Target: the ParE toxin of a type II toxin-antitoxin system (parDE) from the Rhizobium/Agrobacterium group; the sequence may be one domain of it: MGLIIRRPQFIEDLRNVWDFIARDSERHADAFVLELEKRYLMLSEKPFLGVQRFPNYPGMRMFPFRKYIIIYDPLPDGSGIELIRLLHAARDYHRYFDD

Starting binder, a nanobody, with both chains numbered sequentially as shown: EVKLVESGGGLVQPGGSLRLSCAASGSTFRILAMGWYRQTPGKQRDLVADIDDEGDPDYGDSVKGRFTISRDNTKNTVYLQMNSLKPEDTAVYYCYGLYDMALLYWGQGTQVTVSS

Computed backbone of the complex, before any changes:
Amino acid sequence: MGLIIRRPQFIEDLRNVWDFIARDSERHADAFVLELEKRYLMLSEKPFLGVQRFPNYPGMRMFPFRKYIIIYDPLPDGSGIELIRLLHAARDYHRYFDD
Amino acid sequence: EVKLVESGGGLVQPGGSLRLSCAASGSTFRILAMGWYRQTPGKQRDLVADIDDEGDPDYGDSVKGRFTISRDNTKNTVYLQMNSLKPEDTAVYYCYGLYDMALLYWGQGTQVTVSS
């Protein structure tokens, strides 16, 4: 298991996604968080699986998960990852990365 | 070259129904999610419905219970059954597809007009 650092905005993003799903089902919202955790634990062990799409931010990577995009940096020493954002692909992706 | 081709839009009276289709082609990447957003003049695009590769749908609040999204993975096609249509459903409906490698594509849009 690699080191995982979570930025405050990632924590808030995750809370917002949980809240959205939980309006229909808290059970589905909890399951989503558990499956997401499995995915970023995998990323912490293999930090370079995500794709680089940010020419001005070398090292920053994105990895898709269901309807969402995990934005993260590999840690410089290779020990893990820093989670930056969790974006809804269709709603949020073009707001932050269209250029 | 990836293409998302919408069909099924048109003019319908209030209370009527339409079925939208969106077929994706031109990529060997796996499609993680497909769905529909709509836009009225002067407003941002709003979620209508989307569905992921595990079959989990989401709906916008204003369409729950009236619209149903479904997905045929063998045809890379998503369908939106729109029932009990109201004038406020009038908009351009845009298909989207999220692929592996975080690739996101949009269709050109299809007009849906609900009017007497």

All structures here are computed models, and every effect on binding is likewise a calculated judgment, drawn from how a structure prediction model scored the interface, not a laboratory measurement.

### Candidate 1: D52E, Y96F, A102V

The first candidate carried three edits to the starting design: D52E in CDR2, and Y96F and A102V in CDR3. Together they were predicted to diminish binding strongly, so the starting design stayed the running best. In it, the binder's D52 lay against the target's R66 and K67 and formed a salt bridge with R66, Y96 touched A90, and A102 sat on M62 while its backbone hydrogen-bonded to Y93. The model found no reliable placement for the edited binder, so there were no new contacts to compare. All three edits were modest in size, and nothing here shows which one did the harm.

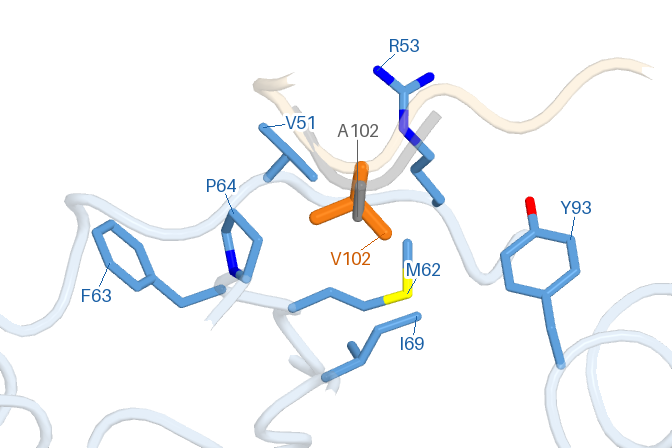
In this close-up of A102V, the old side chain is gray, the new one orange, and the target's residues, including V51, M62, P64 and I69, are blue. Only one of the repeated predictions is pictured each time, with dashes for its possible hydrogen bonds; the text goes by what most predictions agree on, which may be fewer bonds.

### Candidate 2: M101R

This candidate had a single edit, M101R in CDR3. It ranked far worse than the running best, which was kept. The binder's M101 had rested on the target's V51, and its backbone had hydrogen-bonded to R53. With arginine there, the predicted pose was no longer dependable. A likely reason is charge: the edit put a positive side chain where an uncharged one had sat beside apolar V51, close to the positive R53.

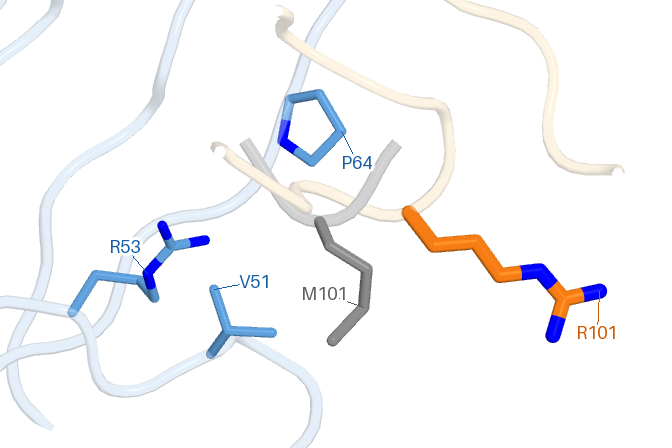
M101R is shown in close-up with the target's V51, R53 and P64.

### Candidate 3: D52N

Here D52 in CDR2 was edited on its own, to asparagine. The computed effect was a large loss, and the running best did not change. Asparagine is nearly the same size as aspartate but carries no negative charge. The binder's D52 had faced two positive target residues, R66 and K67, with a salt bridge to R66. The edited model lost its trustworthy pose, and the missing charge is the probable cause, since little else about the side chain differed.

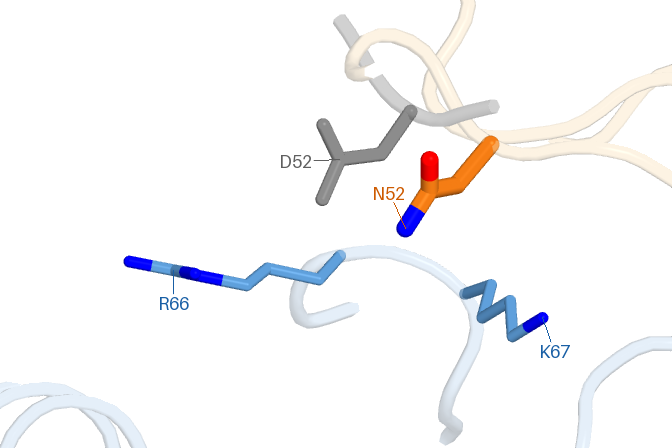
D52N is drawn beside the target's two positive residues, R66 and K67.

### Candidate 4: A33V, D50T

Two edits were combined: A33V in CDR1 and D50T in CDR2. The pair was predicted to diminish binding by a wide margin, leaving the running best in place. Both binder residues had met the target's K67, A33 through a small apolar contact and D50 through a salt bridge as well. No placement of the edited binder could be relied on. Losing the negative charge of D50 opposite K67 may have contributed, but the added bulk of valine at 33 was not tested separately.

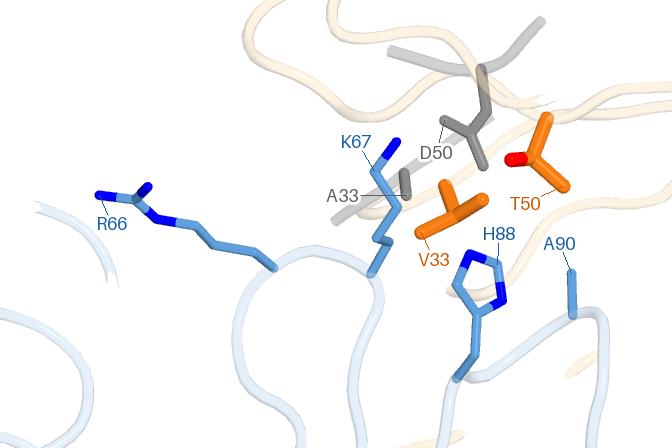
A33V and D50T appear together near the target's R66, K67, H88 and A90.

### Candidate 5: L32N, D50I, L98I

This candidate joined L32N in CDR1, D50I in CDR2 and L98I in CDR3. It ranked far worse, and the running best carried on unchanged. Before the edits, the binder's L32 touched the target's P64, D50 held its salt bridge with K67, and L98 covered K67, I69 and A89. Afterwards the model gave no pose worth interpreting. D50I, like D50T, took away a negative charge facing K67, which may be part of the explanation, though the other two edits share the suspicion.

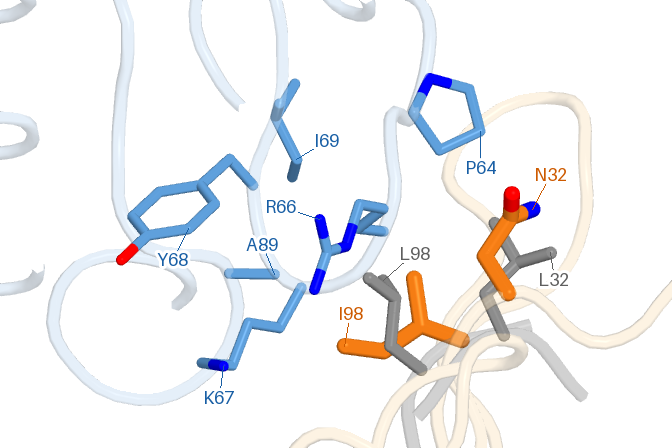
L32N and L98I are shown with the target's P64, R66, K67, Y68, I69 and A89.

### Candidate 6: L98F, M101N

Two CDR3 edits came together, L98F and M101N. They were predicted to boost binding, and this candidate became the running best. F98 now lay on the target's P64, I69 and A89, where L98 had touched K67, I69 and A89. N101 gave up the contact with V51 but kept its backbone hydrogen bond to R53. Elsewhere, the binder's L32 and E54 each gained contact with R66. The broad aromatic ring of F98 plausibly suits this largely apolar patch, but the two edits were not separated.

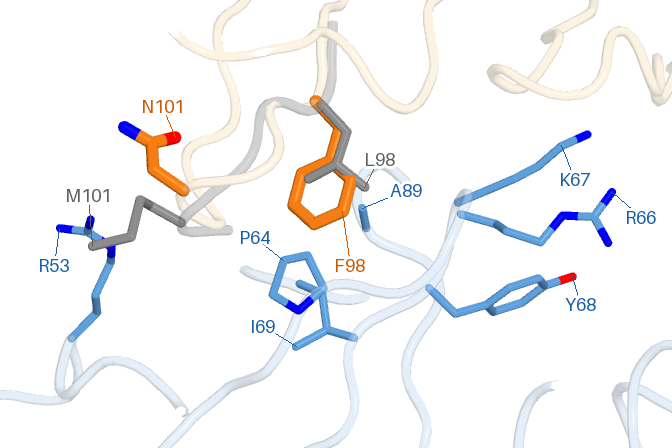
L98F and M101N are shown against target residues that include R53, P64, I69 and A89.

### Candidate 7: Y96F, F98Y

The next candidate combined Y96F and F98Y, both in CDR3. It ranked far worse, so the running best was retained. F96 still touched the target's A90. Y98 kept P64 and A89, exchanged I69 for K67, and made a side-chain hydrogen bond to the backbone of Y68. Around them, the binder's Y37 and L47 gained contacts at A90 and R91, while D50 lost a hydrogen bond to H88, E54 lost R66, and L104 lost A90. Gains and losses were mixed, and the contacts alone do not account for so large a drop.

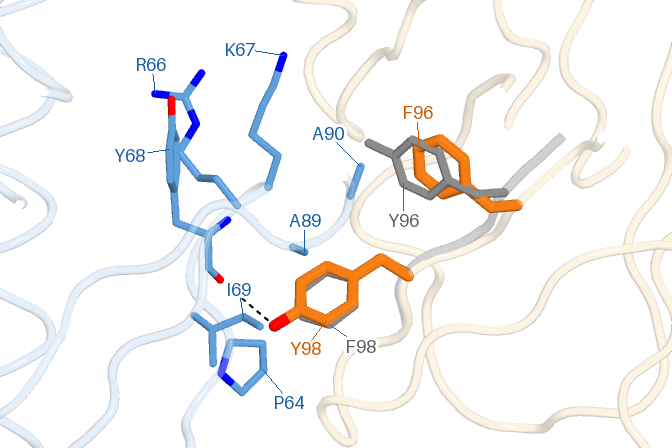
Y96F and F98Y are drawn with the target's P64, K67, Y68, I69, A89 and A90.

### Candidate 8: L104G

L104 in CDR3 was edited alone, to glycine. The candidate ranked worse, and the running best held. The binder's L104 had covered the target's A89, A90 and Y93, and glycine made no lasting contact with any of them. Y96 partly made up for this by touching A89 and hydrogen-bonding to its backbone, while E54 came away from R66. The simplest inference is that glycine, with no side chain beyond a hydrogen, left an apolar contact unfilled.

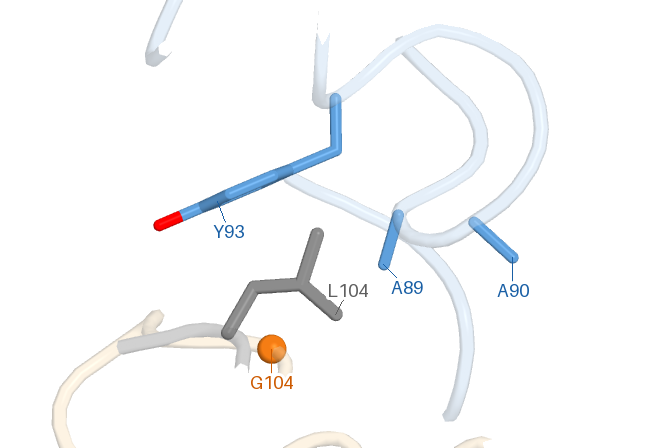
L104G is shown beside the target's A89, A90 and Y93.

### Candidate 9: F98Y

F98Y, seen earlier alongside Y96F, was now tried by itself. It was predicted to diminish binding, though less severely than the pair had, and the running best stayed. The new contacts matched those in the pair: Y98 lost the target's I69, gained K67, and hydrogen-bonded to the backbone of Y68. That extra bond did not rescue the ranking. Perhaps the polar hydroxyl of tyrosine fits this mostly apolar patch less well than a plain phenyl ring.

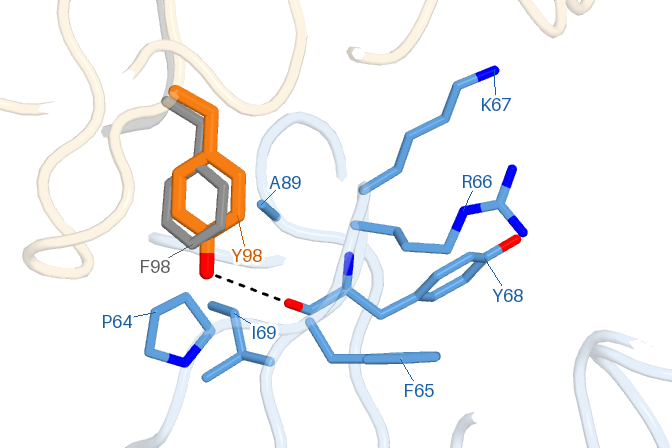
F98Y is shown among target residues that include P64, K67, Y68, I69 and A89.

### Candidate 10: D58P, Y99M

This candidate paired D58P in CDR2 with Y99M in CDR3. It ranked worse, and the running best was not replaced. The binder's D58 had touched the target's F20 and formed a salt bridge with K67; P58 still reached both residues, but without the charge pairing. Position 99 made only slight contact with P64 before and after. D56 picked up contact and a hydrogen bond with H28, and F98 picked up K67. The lost negative charge opposite K67 is a reasonable suspect, although Y99M cannot be excluded.

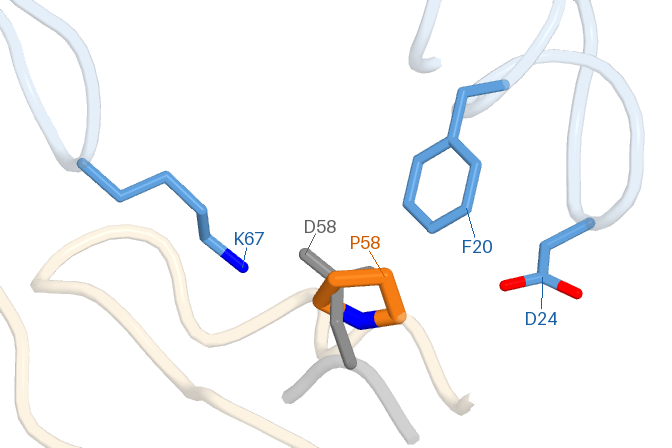
D58P is shown near the target's F20, D24 and K67.

### Candidate 11: A102V

A102V, one of the three edits in the first candidate, now returned alone. It was predicted to boost binding and became the new running best. The binder's A102 had touched the target's M62 and P64; V102 reached V51, M62, P64 and I69. A slightly larger apolar side chain probably filled this apolar patch better.

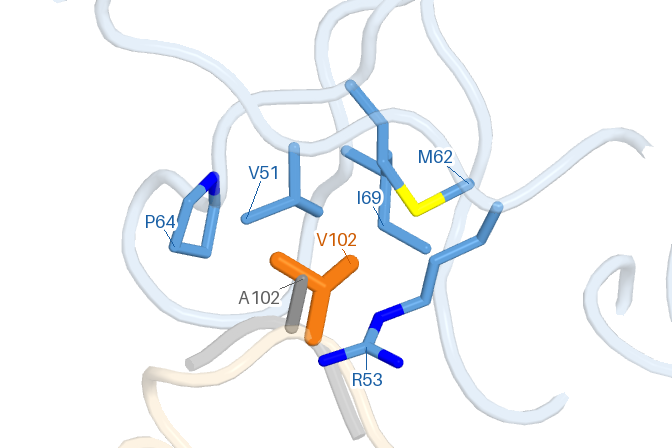
A102V is shown among the target's V51, R53, M62, P64 and I69.

### Candidate 12: Y96E, L104V

Two CDR3 positions were edited together, Y96E and L104V. The prediction was a large loss of binding, and the running best was kept. The binder's Y96 had rested on the target's A90, which E96 only grazed. V104 held on to Y93 but lost A90, while L47 gained contact with R91. Both edits thus weakened contact with A90, likely because glutamate lacks the aromatic ring of tyrosine and valine is shorter than leucine. Their separate shares are unknown.

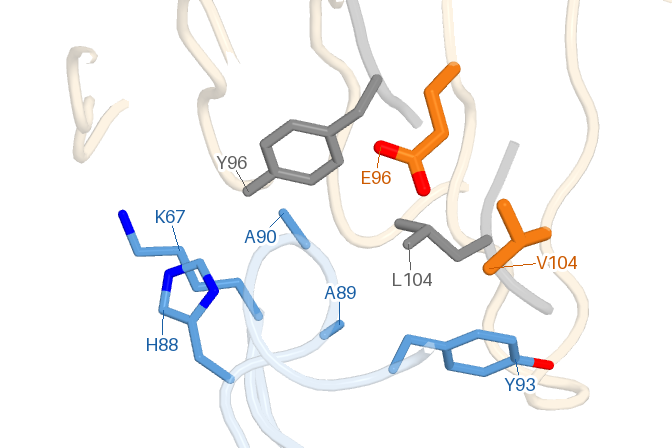
Y96E and L104V are shown near the target's K67, H88, A89, A90 and Y93.

### Candidate 13: D56N, P57A, L104F

This candidate brought together D56N and P57A in CDR2 and L104F in CDR3. It ranked far worse, so the running best remained. Beforehand, the binder's D56 had a salt bridge with the target's R66, P57 came only marginally near K67, and L104 lay on A90 and Y93. The prediction offered no firm pose for the edited binder, so the contacts cannot say which edit was responsible.

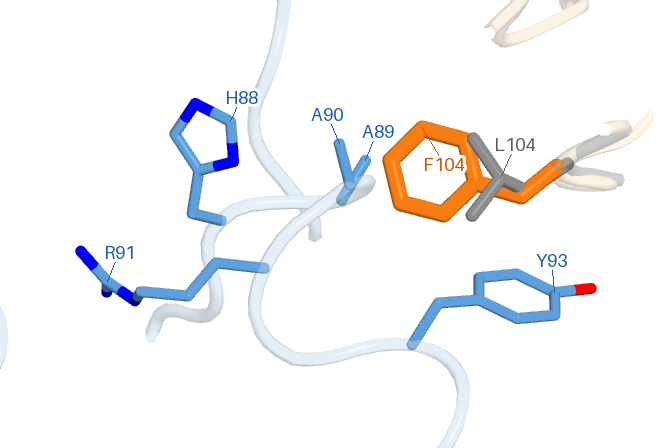
L104F, laid onto the pose of the earlier design, is shown with the target's H88, A89, A90, R91 and Y93.

### Candidate 14: D56Y, D100S, L103R

Three edits came together: D56Y in CDR2, and D100S and L103R in CDR3. They were predicted to boost binding, and this candidate became the running best. D56 gave up its salt bridge with the target's R66, but Y56 lay against H28 and its backbone hydrogen-bonded to K67. S100, like D100, made only minor contact with P64. R103 stayed against R53, as L103 had, despite the two like charges. The aromatic contact between Y56 and H28 may have helped, but no edit can be credited individually.

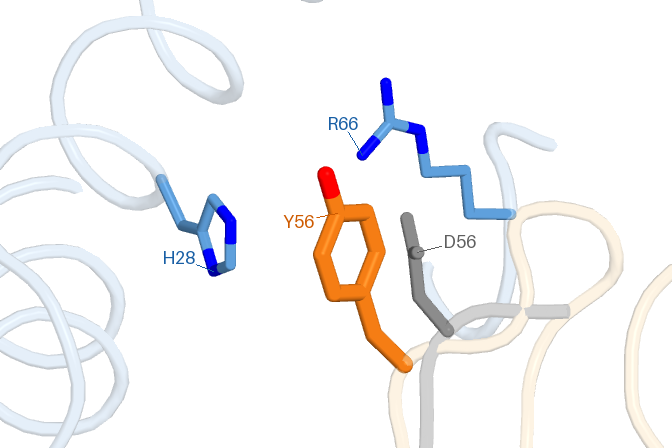
D56Y is shown with the target's H28 and R66.

### Candidate 15: R30P, D52E, E54G

The next candidate combined R30P in CDR1 with D52E and E54G in CDR2. It ranked about level with the running best, which was therefore kept. Position 30 had no lasting target contact before or after. E52 stayed on the target's R66 and K67 and added a salt bridge with R66, whereas G54 lost the R66 contact that E54 had made, and L32 lost R66 too. Gains and losses around R66 may simply have cancelled out.

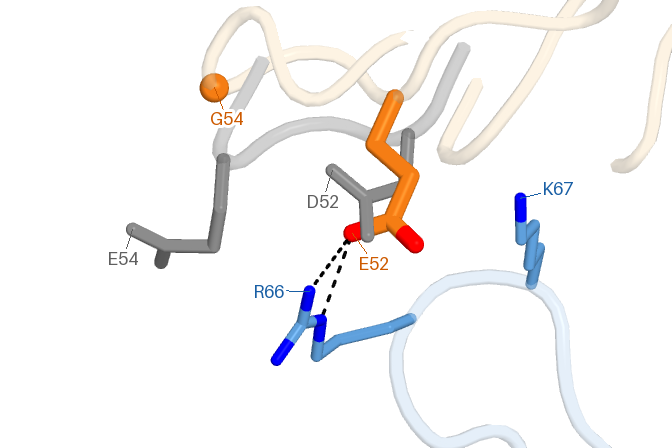
D52E and E54G are shown beside the target's R66 and K67.

### Candidate 16: R30P, D52E, D53E

R30P and D52E appeared again, this time with D53E in CDR2. Predicted binding was essentially unchanged, and the running best stayed in place. E52 again formed a salt bridge with the target's R66 while keeping K67. D53 had only skimmed R66, and E53 did not hold even that, while L32 and E54 both lost contact with R66. As before, the new charge pairing may have been offset by contacts lost around the same residue.

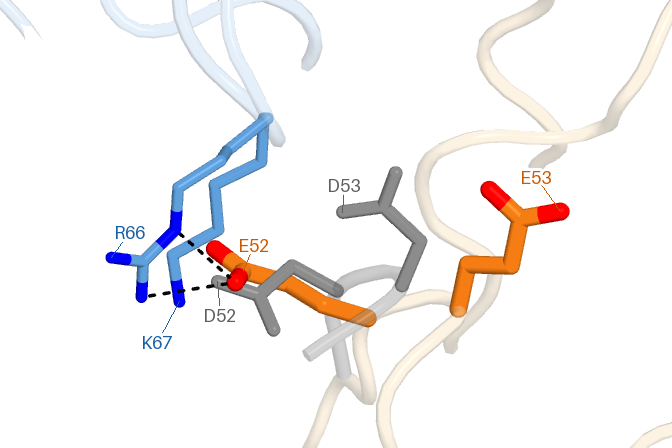
D52E and D53E are shown with the target's R66 and K67.

### The best design

The overall best was candidate 14, which carried L98F, M101N, A102V, D56Y, D100S and L103R relative to the start. It ranked far better than the starting design, with moderate confidence in its modelled interface.

Final binder: EVKLVESGGGLVQPGGSLRLSCAASGSTFRILAMGWYRQTPGKQRDLVADIDDEGYPDYGDSVKGRFTISRDNTKNTVYLQMNSLKPEDTAVYYCYGFYSNVRLYWGQGTQVTVSS

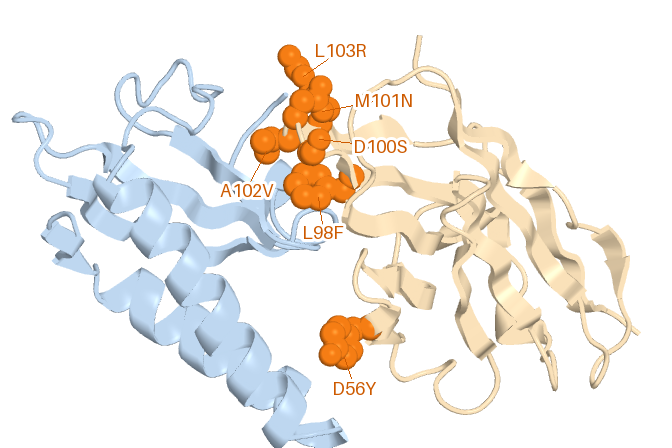
The whole final complex is shown with the target in pale blue, the binder in pale orange, and the side chains that differ from the start as orange spheres.

### What this target wants from a binder

The predictions favor a binder that matches two features of this surface: a positive patch at R66 and K67, and apolar ground running from V51, M62, P64 and I69 to A89 and A90.

For the positive patch, they favor acidic side chains in CDR2. Position 52 gives the clearest evidence, because D52N alone was costly; glutamate there was tolerated in two later groups, though it also belonged to the first, failed one. Keeping aspartate at 50 and 58 looks wise, since every candidate that removed either charge fell, but always with other edits present. Position 56 is less strict: tyrosine, lying on H28, belonged to an improved group, while asparagine belonged to a failed one.

For the apolar ground, CDR3 does most of the work. Phenylalanine is favored at 98, where adding only a hydroxyl ranked worse. Valine is favored at 102, where it helped on its own, though not within the first group. Leucine is the best-supported choice at 104: glycine alone ranked worse, and valine and phenylalanine appeared only in groups that fell. Tyrosine is the safest choice at 96, since the groups containing phenylalanine or glutamate there all dropped sharply.

Near R53, arginine at 101 is best avoided, while asparagine there was part of an improved group and kept the backbone hydrogen bond. Arginine at 103 was also part of an improved group, but its like charge beside R53 gives no reason to credit it. Overall, the predictions advise against removing negative charge facing R66 and K67, putting polar groups on the apolar patch, and trimming the side chains that cover A90.